A glutamate on a loop stood out at this site on the molybdopterin synthase sulfur carrier subunit from a Planctomycetales bacterium, placing a negative charge beside a largely nonpolar stretch of strands and loops. Facing it was a helical minibinder of 85 residues. Every structure and every effect on binding described here was a computer prediction, best read as an informed guess, and none was measured.

Target sequence: MMSQNLDAEIVVDVLFFAGAAEAIGLKRLQLTVPAGSTLGDLSTRLEDCYPVLCRWAQSGRWAINEAFFDPSTVLEHPCTIAFIPPVSGG

Starting binder: SVAVREAVRRVEKVLNLMKDFIEENLSKKDIEELKRRIERAIERTKGKSSEEIFQSAILAVLFFLGKKFPDKIPEKHIYTMLSQL

Here is the predicted structure of the unmutated complex.
Amino acid sequence: MMSQNLDAEIVVDVLFFAGAAEAIGLKRLQLTVPAGSTLGDLSTRLEDCYPVLCRWAQSGRWAINEAFFDPSTVLEHPCTIAFIPPVSGG
Amino acid sequence: SVAVREAVRRVEKVLNLMKDFIEENLSKKDIEELKRRIERAIERTKGKSSEEIFQSAILAVLFFLGKKFPDKIPEKHIYTMLSQL
């Protein structure tokens, strides 16, 4: 069986801030996902591992590098993502 | 442009609130890298509204500091940056 680069996983750094970081007990973690995974796939996986994140499912936002993106966004290359919780009583 | 200048002014105000942290914790290389990331964020959003340019730059600061200094950056600065987004 031959391994292909398109089957390779990509490294993703995940940042948490404020109340989200406190609730999870982590400010940073690193994981790998298959190249071609969506932001939604990743967020679902993180919510499964840390169910407390569901508290912000409607109010929190995910950023990739320096921009906000929707769940359909495809992750093709190693990147940093961050969960941005609302800070005003949300 | 007017939008870029306003965004830069707003970013500088936020950075000034963190001045003591930056001076105490960031090396000269760190400061230059942070400046590069802010400039890149602004360039990528050139032509957008002042608010969009500003928020992109604030995300760049948040990502840089959050990745490199996750346990050192004071929570008040985290909240200041998040409140802009």

That glutamate, target E66, began in a salt bridge with R44 on the binder's second helix. The third helix laid L59, L62 and F63 against the target and reached target D13 with K67. From the fourth helix, binder I78, Y79 and L82 met target F17, A18, I84 and V87, while binder E75 paired with target K27. Each variant was made from, and compared with, the best design so far, called the baseline.

## Lysine to arginine at 67

K67->R, on the binder's third helix, was predicted to be neutral. Arginine preserved the salt bridge to target D13, the contact with L15 and the backbone hydrogen bond to R28, and like lysine it sat close to R28's positive charge. It no longer hydrogen-bonded to target T80 but rested against it. Either basic side chain seemed adequate, and lysine stayed.

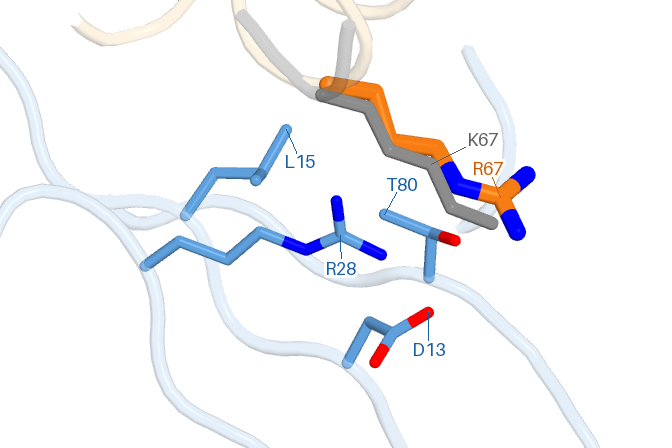
K67->R beside target D13, L15, R28 and T80, with the old side chain in gray, the new one in orange and target residues in blue. Each close-up shows one of several predicted models, with close polar atoms joined by dashes; the text goes by what most predictions agree on, which may be fewer bonds.

## Valine to isoleucine at 8

With V8->I, the modelled interface was essentially unchanged. Neither side chain at this position in the binder's first helix made lasting contact with the target, so the extra carbon presumably had little to offer. The baseline kept valine.

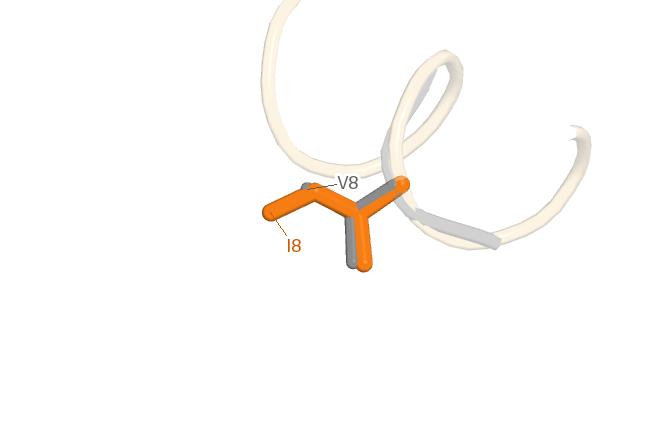
V8->I, with no target residue near enough to be drawn.

## Leucine to aspartate at 62

L62->D was computed to be highly unfavorable. Leucine, on the binder's third helix, had lain against the ring of target F17, whereas the aspartate variant could not be placed reliably on the target. A short, charged side chain likely made a poor partner for an aromatic ring, since burying a carboxylate means giving up its water. The mutation was dropped.

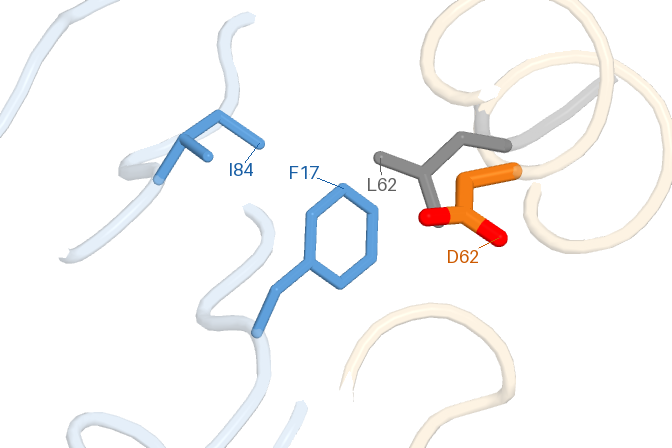
L62->D with target F17 and I84.

## Phenylalanine to tyrosine at 63

The mutation F63->Y was predicted to impair binding. Phenylalanine had reached from the binder's third helix to target L15, A63, I64, N65, T80, I81 and A82. Tyrosine kept most of these neighbors, exchanged I64 for E66, and formed hydrogen bonds to the backbone of target N65, T80 and I81. Meanwhile binder A60 lost touch with E66.

The new hydrogen bonds may not have repaid the cost of fitting a longer, more polar side chain into this spot. Tyrosine was not kept.

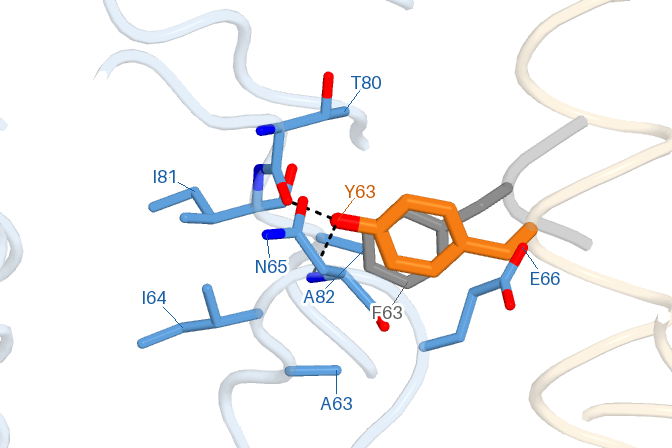
F63->Y among target A63, I64, N65, E66, T80, I81 and A82.

## Leucine to glutamine at 85

The modelled interface deteriorated sharply with L85->Q. This leucine, the binder's C-terminal residue, had made a backbone hydrogen bond to target R61 and leaned on target F68. With glutamine, no dependable arrangement of the complex emerged. A polar amide may have been a poor substitute for leucine's hydrocarbon, and the baseline stood.

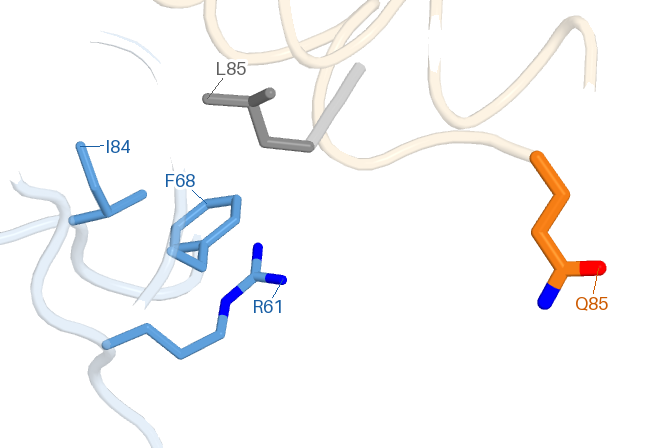
L85->Q, overlaid on the earlier design's pose, with target R61, F68 and I84.

## Leucine to tyrosine at 85

L85->Y was predicted to be strongly deleterious. Again the binder's placement was too uncertain to say what became of the contacts with target R61 and F68. Tyrosine offers plenty of nonpolar surface, but it is long, flat and tipped with a hydroxyl, so the position may have depended on shape as well as greasiness. Leucine remained.

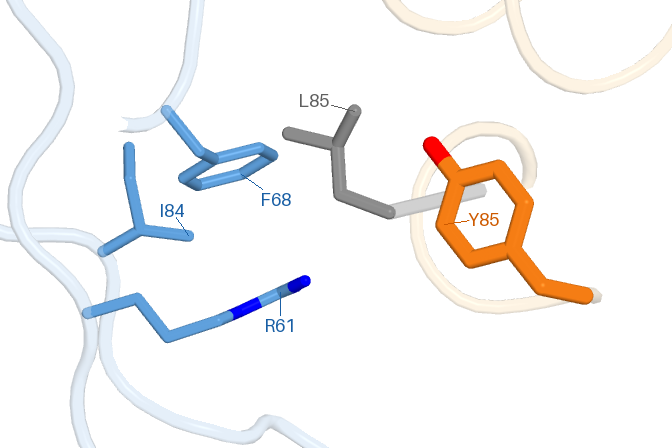
L85->Y, superimposed on the earlier design's pose, near target R61, F68 and I84.

## Leucine to isoleucine at 82

Swapping isomers on the binder's fourth helix, L82->I, was computed to make little difference. Isoleucine held the contacts with target I84 and V87 and also reached F17, while binder F63 lost contact with target L15. The gain and loss may have offset each other, and the mutation was not adopted.

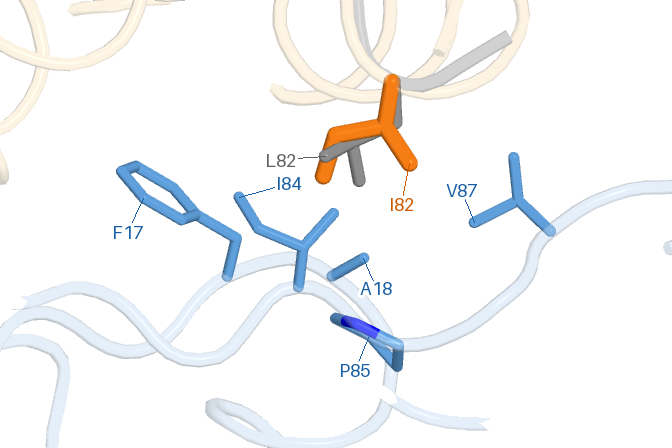
L82->I with target F17, A18, I84, P85 and V87.

## Arginine to lysine at 44

R44->K, on the binder's second helix, was predicted to improve binding. Both side chains formed a salt bridge with target E66, but the glutamate's other neighbors changed: binder A41 now touched it, and binder A60 no longer did. Lysine's more compact charged end may have let this helix settle better against the target loop, though the contacts gave only a hint of that. This variant became the baseline.

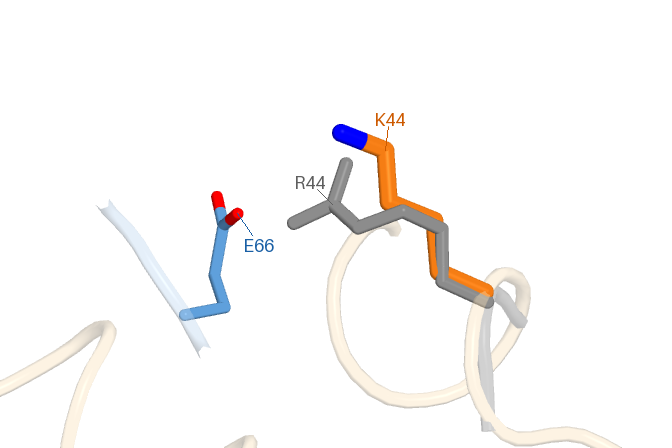
R44->K next to target E66.

## Phenylalanine to isoleucine at 63

The modelled interface improved with F63->I. Isoleucine retained target L15, N65, T80 and A82 as neighbors and gave up A63, I64 and I81. Elsewhere, binder L59 gained a contact with target I84, and binder K67 came to rest against target T80.

A smaller side chain may have allowed the rest of the third helix to seat more snugly, which would also fit the result with the larger tyrosine. Touching more target residues from one position was no guarantee of a better prediction. I63 joined K44 in the baseline.

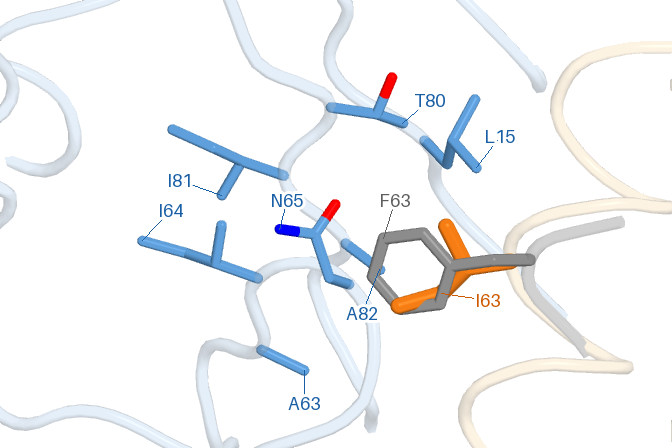
F63->I among target L15, A63, I64, N65, T80, I81 and A82.

## Leucine to alanine at 85

Trimming the binder's terminal side chain, L85->A, was predicted to impair binding severely. In this baseline, leucine's steady contact was its backbone hydrogen bond to target R61. Alanine lost that bond and only grazed target F68.

Alanine has the same backbone atoms, so the leucine side chain may have helped hold the chain end in position. That would fit the glutamine and tyrosine results too, although the contacts did not fully account for such large effects. Leucine was retained.

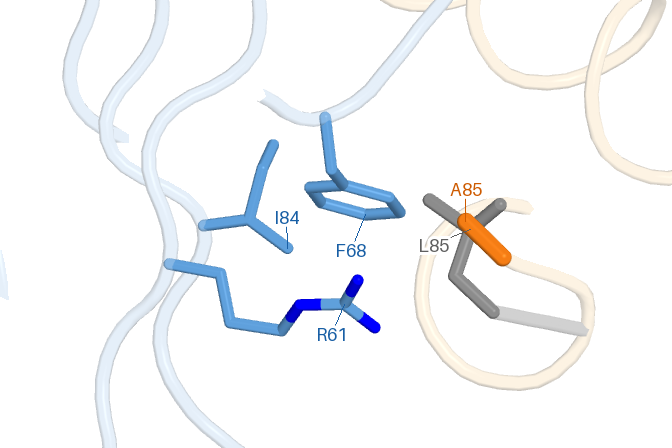
L85->A with target R61, F68 and I84.

## Alanine to leucine at 41

A41->L, on the binder's second helix, was computed to be unfavorable. Leucine touched target E66 as alanine had. However, binder K44 stopped nestling against that glutamate, and the binder lost hydrogen bonds from S56 to the E66 backbone and from P70 to target K27. The added bulk probably nudged the binder out of position, with effects reaching well beyond the mutated residue. Alanine stayed.

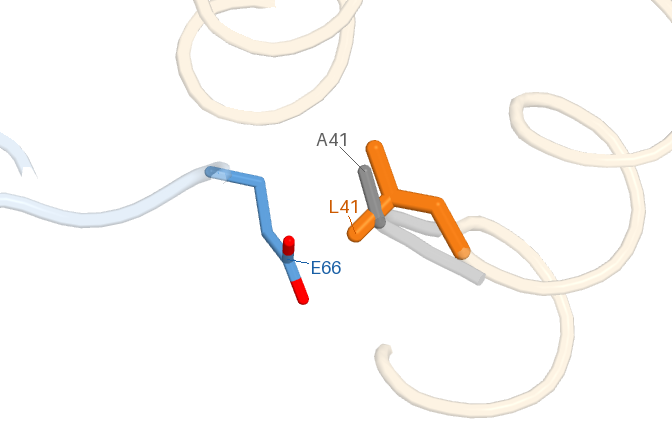
A41->L beside target E66.

## Lysine to arginine at 67, revisited

Made on the baseline carrying K44 and I63, K67->R was again predicted to be neutral. Arginine reproduced lysine's interactions with target D13, L15, R28 and T80, this time including the hydrogen bond to T80. It also brought its charge near that of R28, with no evident net penalty. The baseline kept lysine.

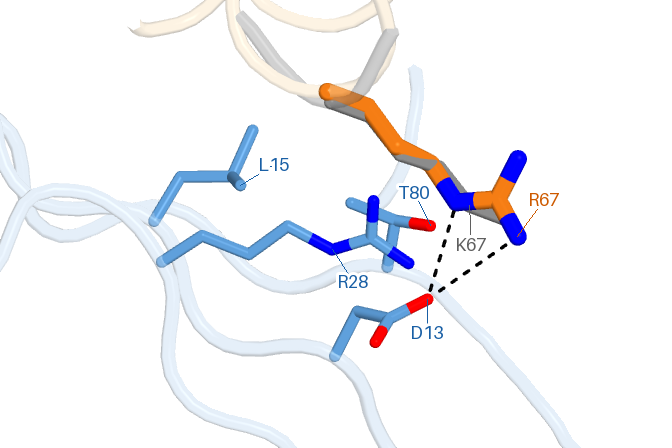
K67->R on the updated baseline, with target D13, L15, R28 and T80.

## Leucine to valine at 59

With L59->V, the modelled interface deteriorated. From the binder's third helix, leucine had spanned target A63, E66, A67, F68 and I84, but valine reached only E66 and F68. The shorter side chain probably left part of this largely nonpolar patch uncovered, and it was not carried forward.

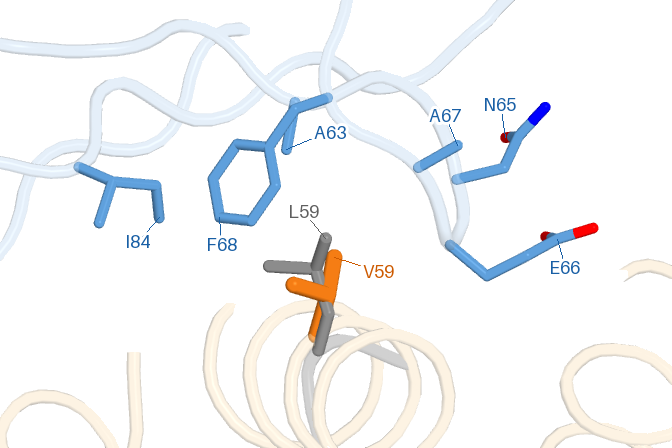
L59->V with target A63, N65, E66, A67, F68 and I84.

## Proline to valine at 70

P70->V, in the loop after the binder's third helix, was predicted to be deleterious. Proline's backbone hydrogen bond to target K27 gave way to a simple side-chain contact. Binder K67 also lost its backbone hydrogen bond to target R28 and ended up near that residue's like charge. Proline's ring restricts the backbone and may have held the loop in a shape suited to these bonds. It stayed in place.

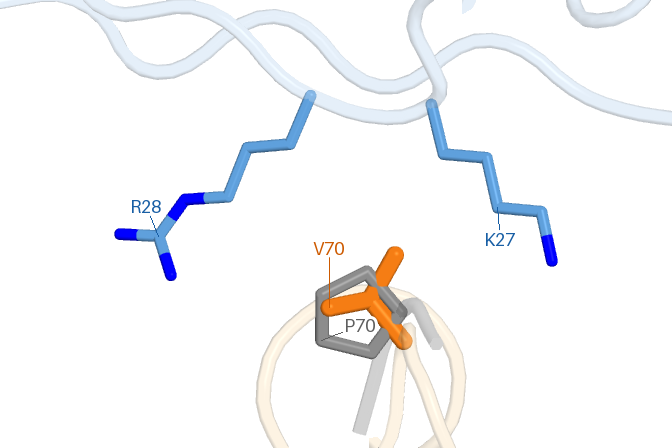
P70->V near target K27 and R28.

## Proline to lysine at 70

The mutation P70->K was computed to be unfavorable. The backbone hydrogen bond to target K27 survived, and binder R40 gained a salt bridge with target E66, but the new lysine lay against target R28, positive charge beside positive charge. Repulsion probably contributed, and the loss of proline's stiffness, shared with the valine variant, may have as well. The baseline was unchanged.

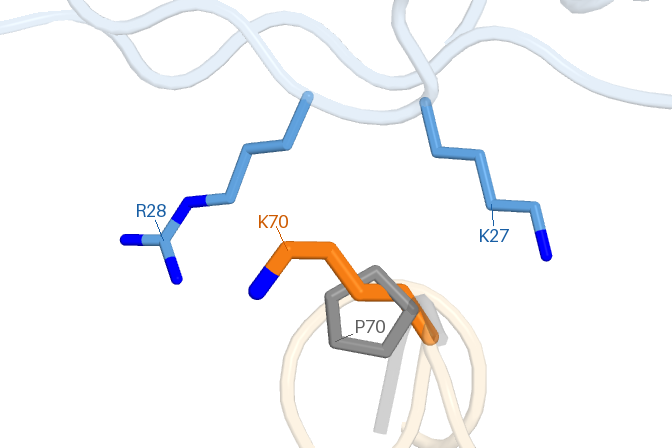
P70->K near target K27 and R28.

## Serine to asparagine at 56

S56->N, on the binder's third helix, was predicted to impair binding. Asparagine hydrogen-bonded to the backbone of target E66 just as serine had, and binder K67 picked up a contact with target R28. These contacts offered no clear explanation, though the larger amide may have fitted less comfortably beside the target loop. Serine was kept.

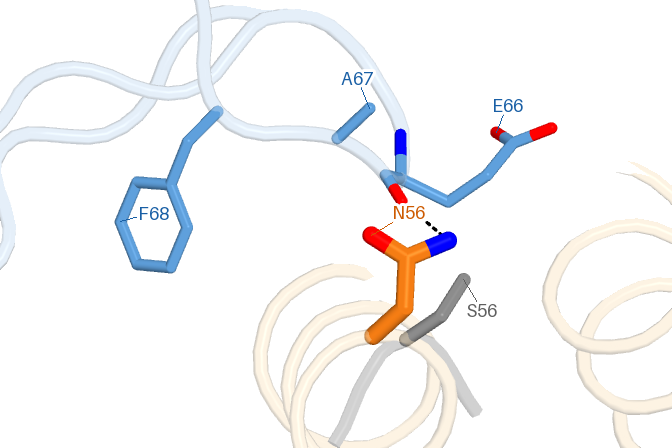
S56->N with target E66, A67 and F68.

## Glutamine to tyrosine at 84

Q84->Y, on the binder's fourth helix, left the modelled interface about as it was. Although the position adjoined the sensitive binder L85, neither glutamine nor tyrosine engaged the target consistently. The mutation was not taken up.

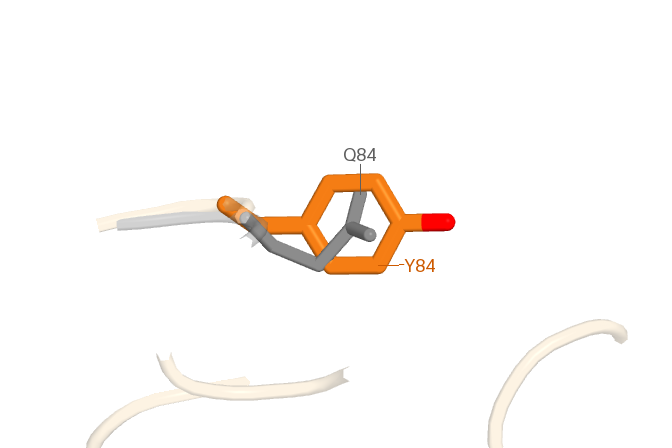
Q84->Y, with no target residue within drawing range.

## What the predictions favored

The best design carried R44->K and F63->I. Its interface was modelled with confidence, and its predicted binding was far better than that of the starting binder.

Final binder: SVAVREAVRRVEKVLNLMKDFIEENLSKKDIEELKRRIERAIEKTKGKSSEEIFQSAILAVLIFLGKKFPDKIPEKHIYTMLSQL

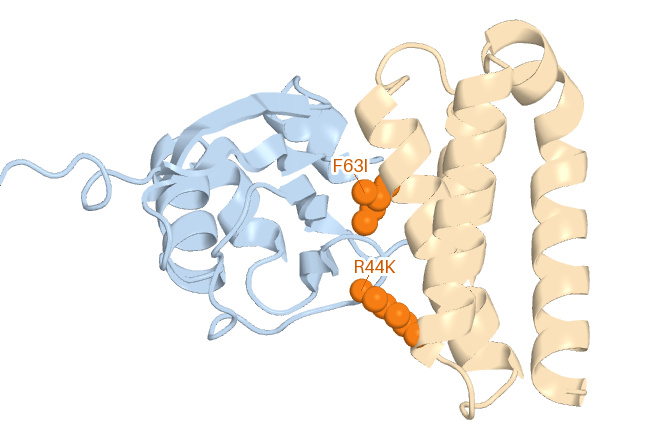
The whole final complex, with the target in pale blue, the binder in pale orange and the side chains that differ from the start as orange spheres.

The predictions favored aliphatic side chains of the right size at the center of the interface. Binder L59 had the reach to span target A63, F68 and I84, binder L62 covered target F17, and isoleucine at binder position 63 suited the surface around target L15, T80 and A82 better than either aromatic ring tried. Binder position 82 accepted leucine or isoleucine against target I84 and V87. At the C-terminus, by target R61, nothing tried could replace leucine.

Around target E66, the preferred combination was a lysine at binder position 44 for the salt bridge, flanked by the small A41 and S56. Near target D13, lysine or arginine served at binder position 67, and proline was favored at 70, beside target K27 and R28. Binder E75, I78 and Y79 also contacted the target but were never varied.

The changes to avoid, by these predictions, were an acidic residue against target F17, extra bulk around target E66, a shorter side chain at binder position 59, and the loss of binder P70 or, especially, L85.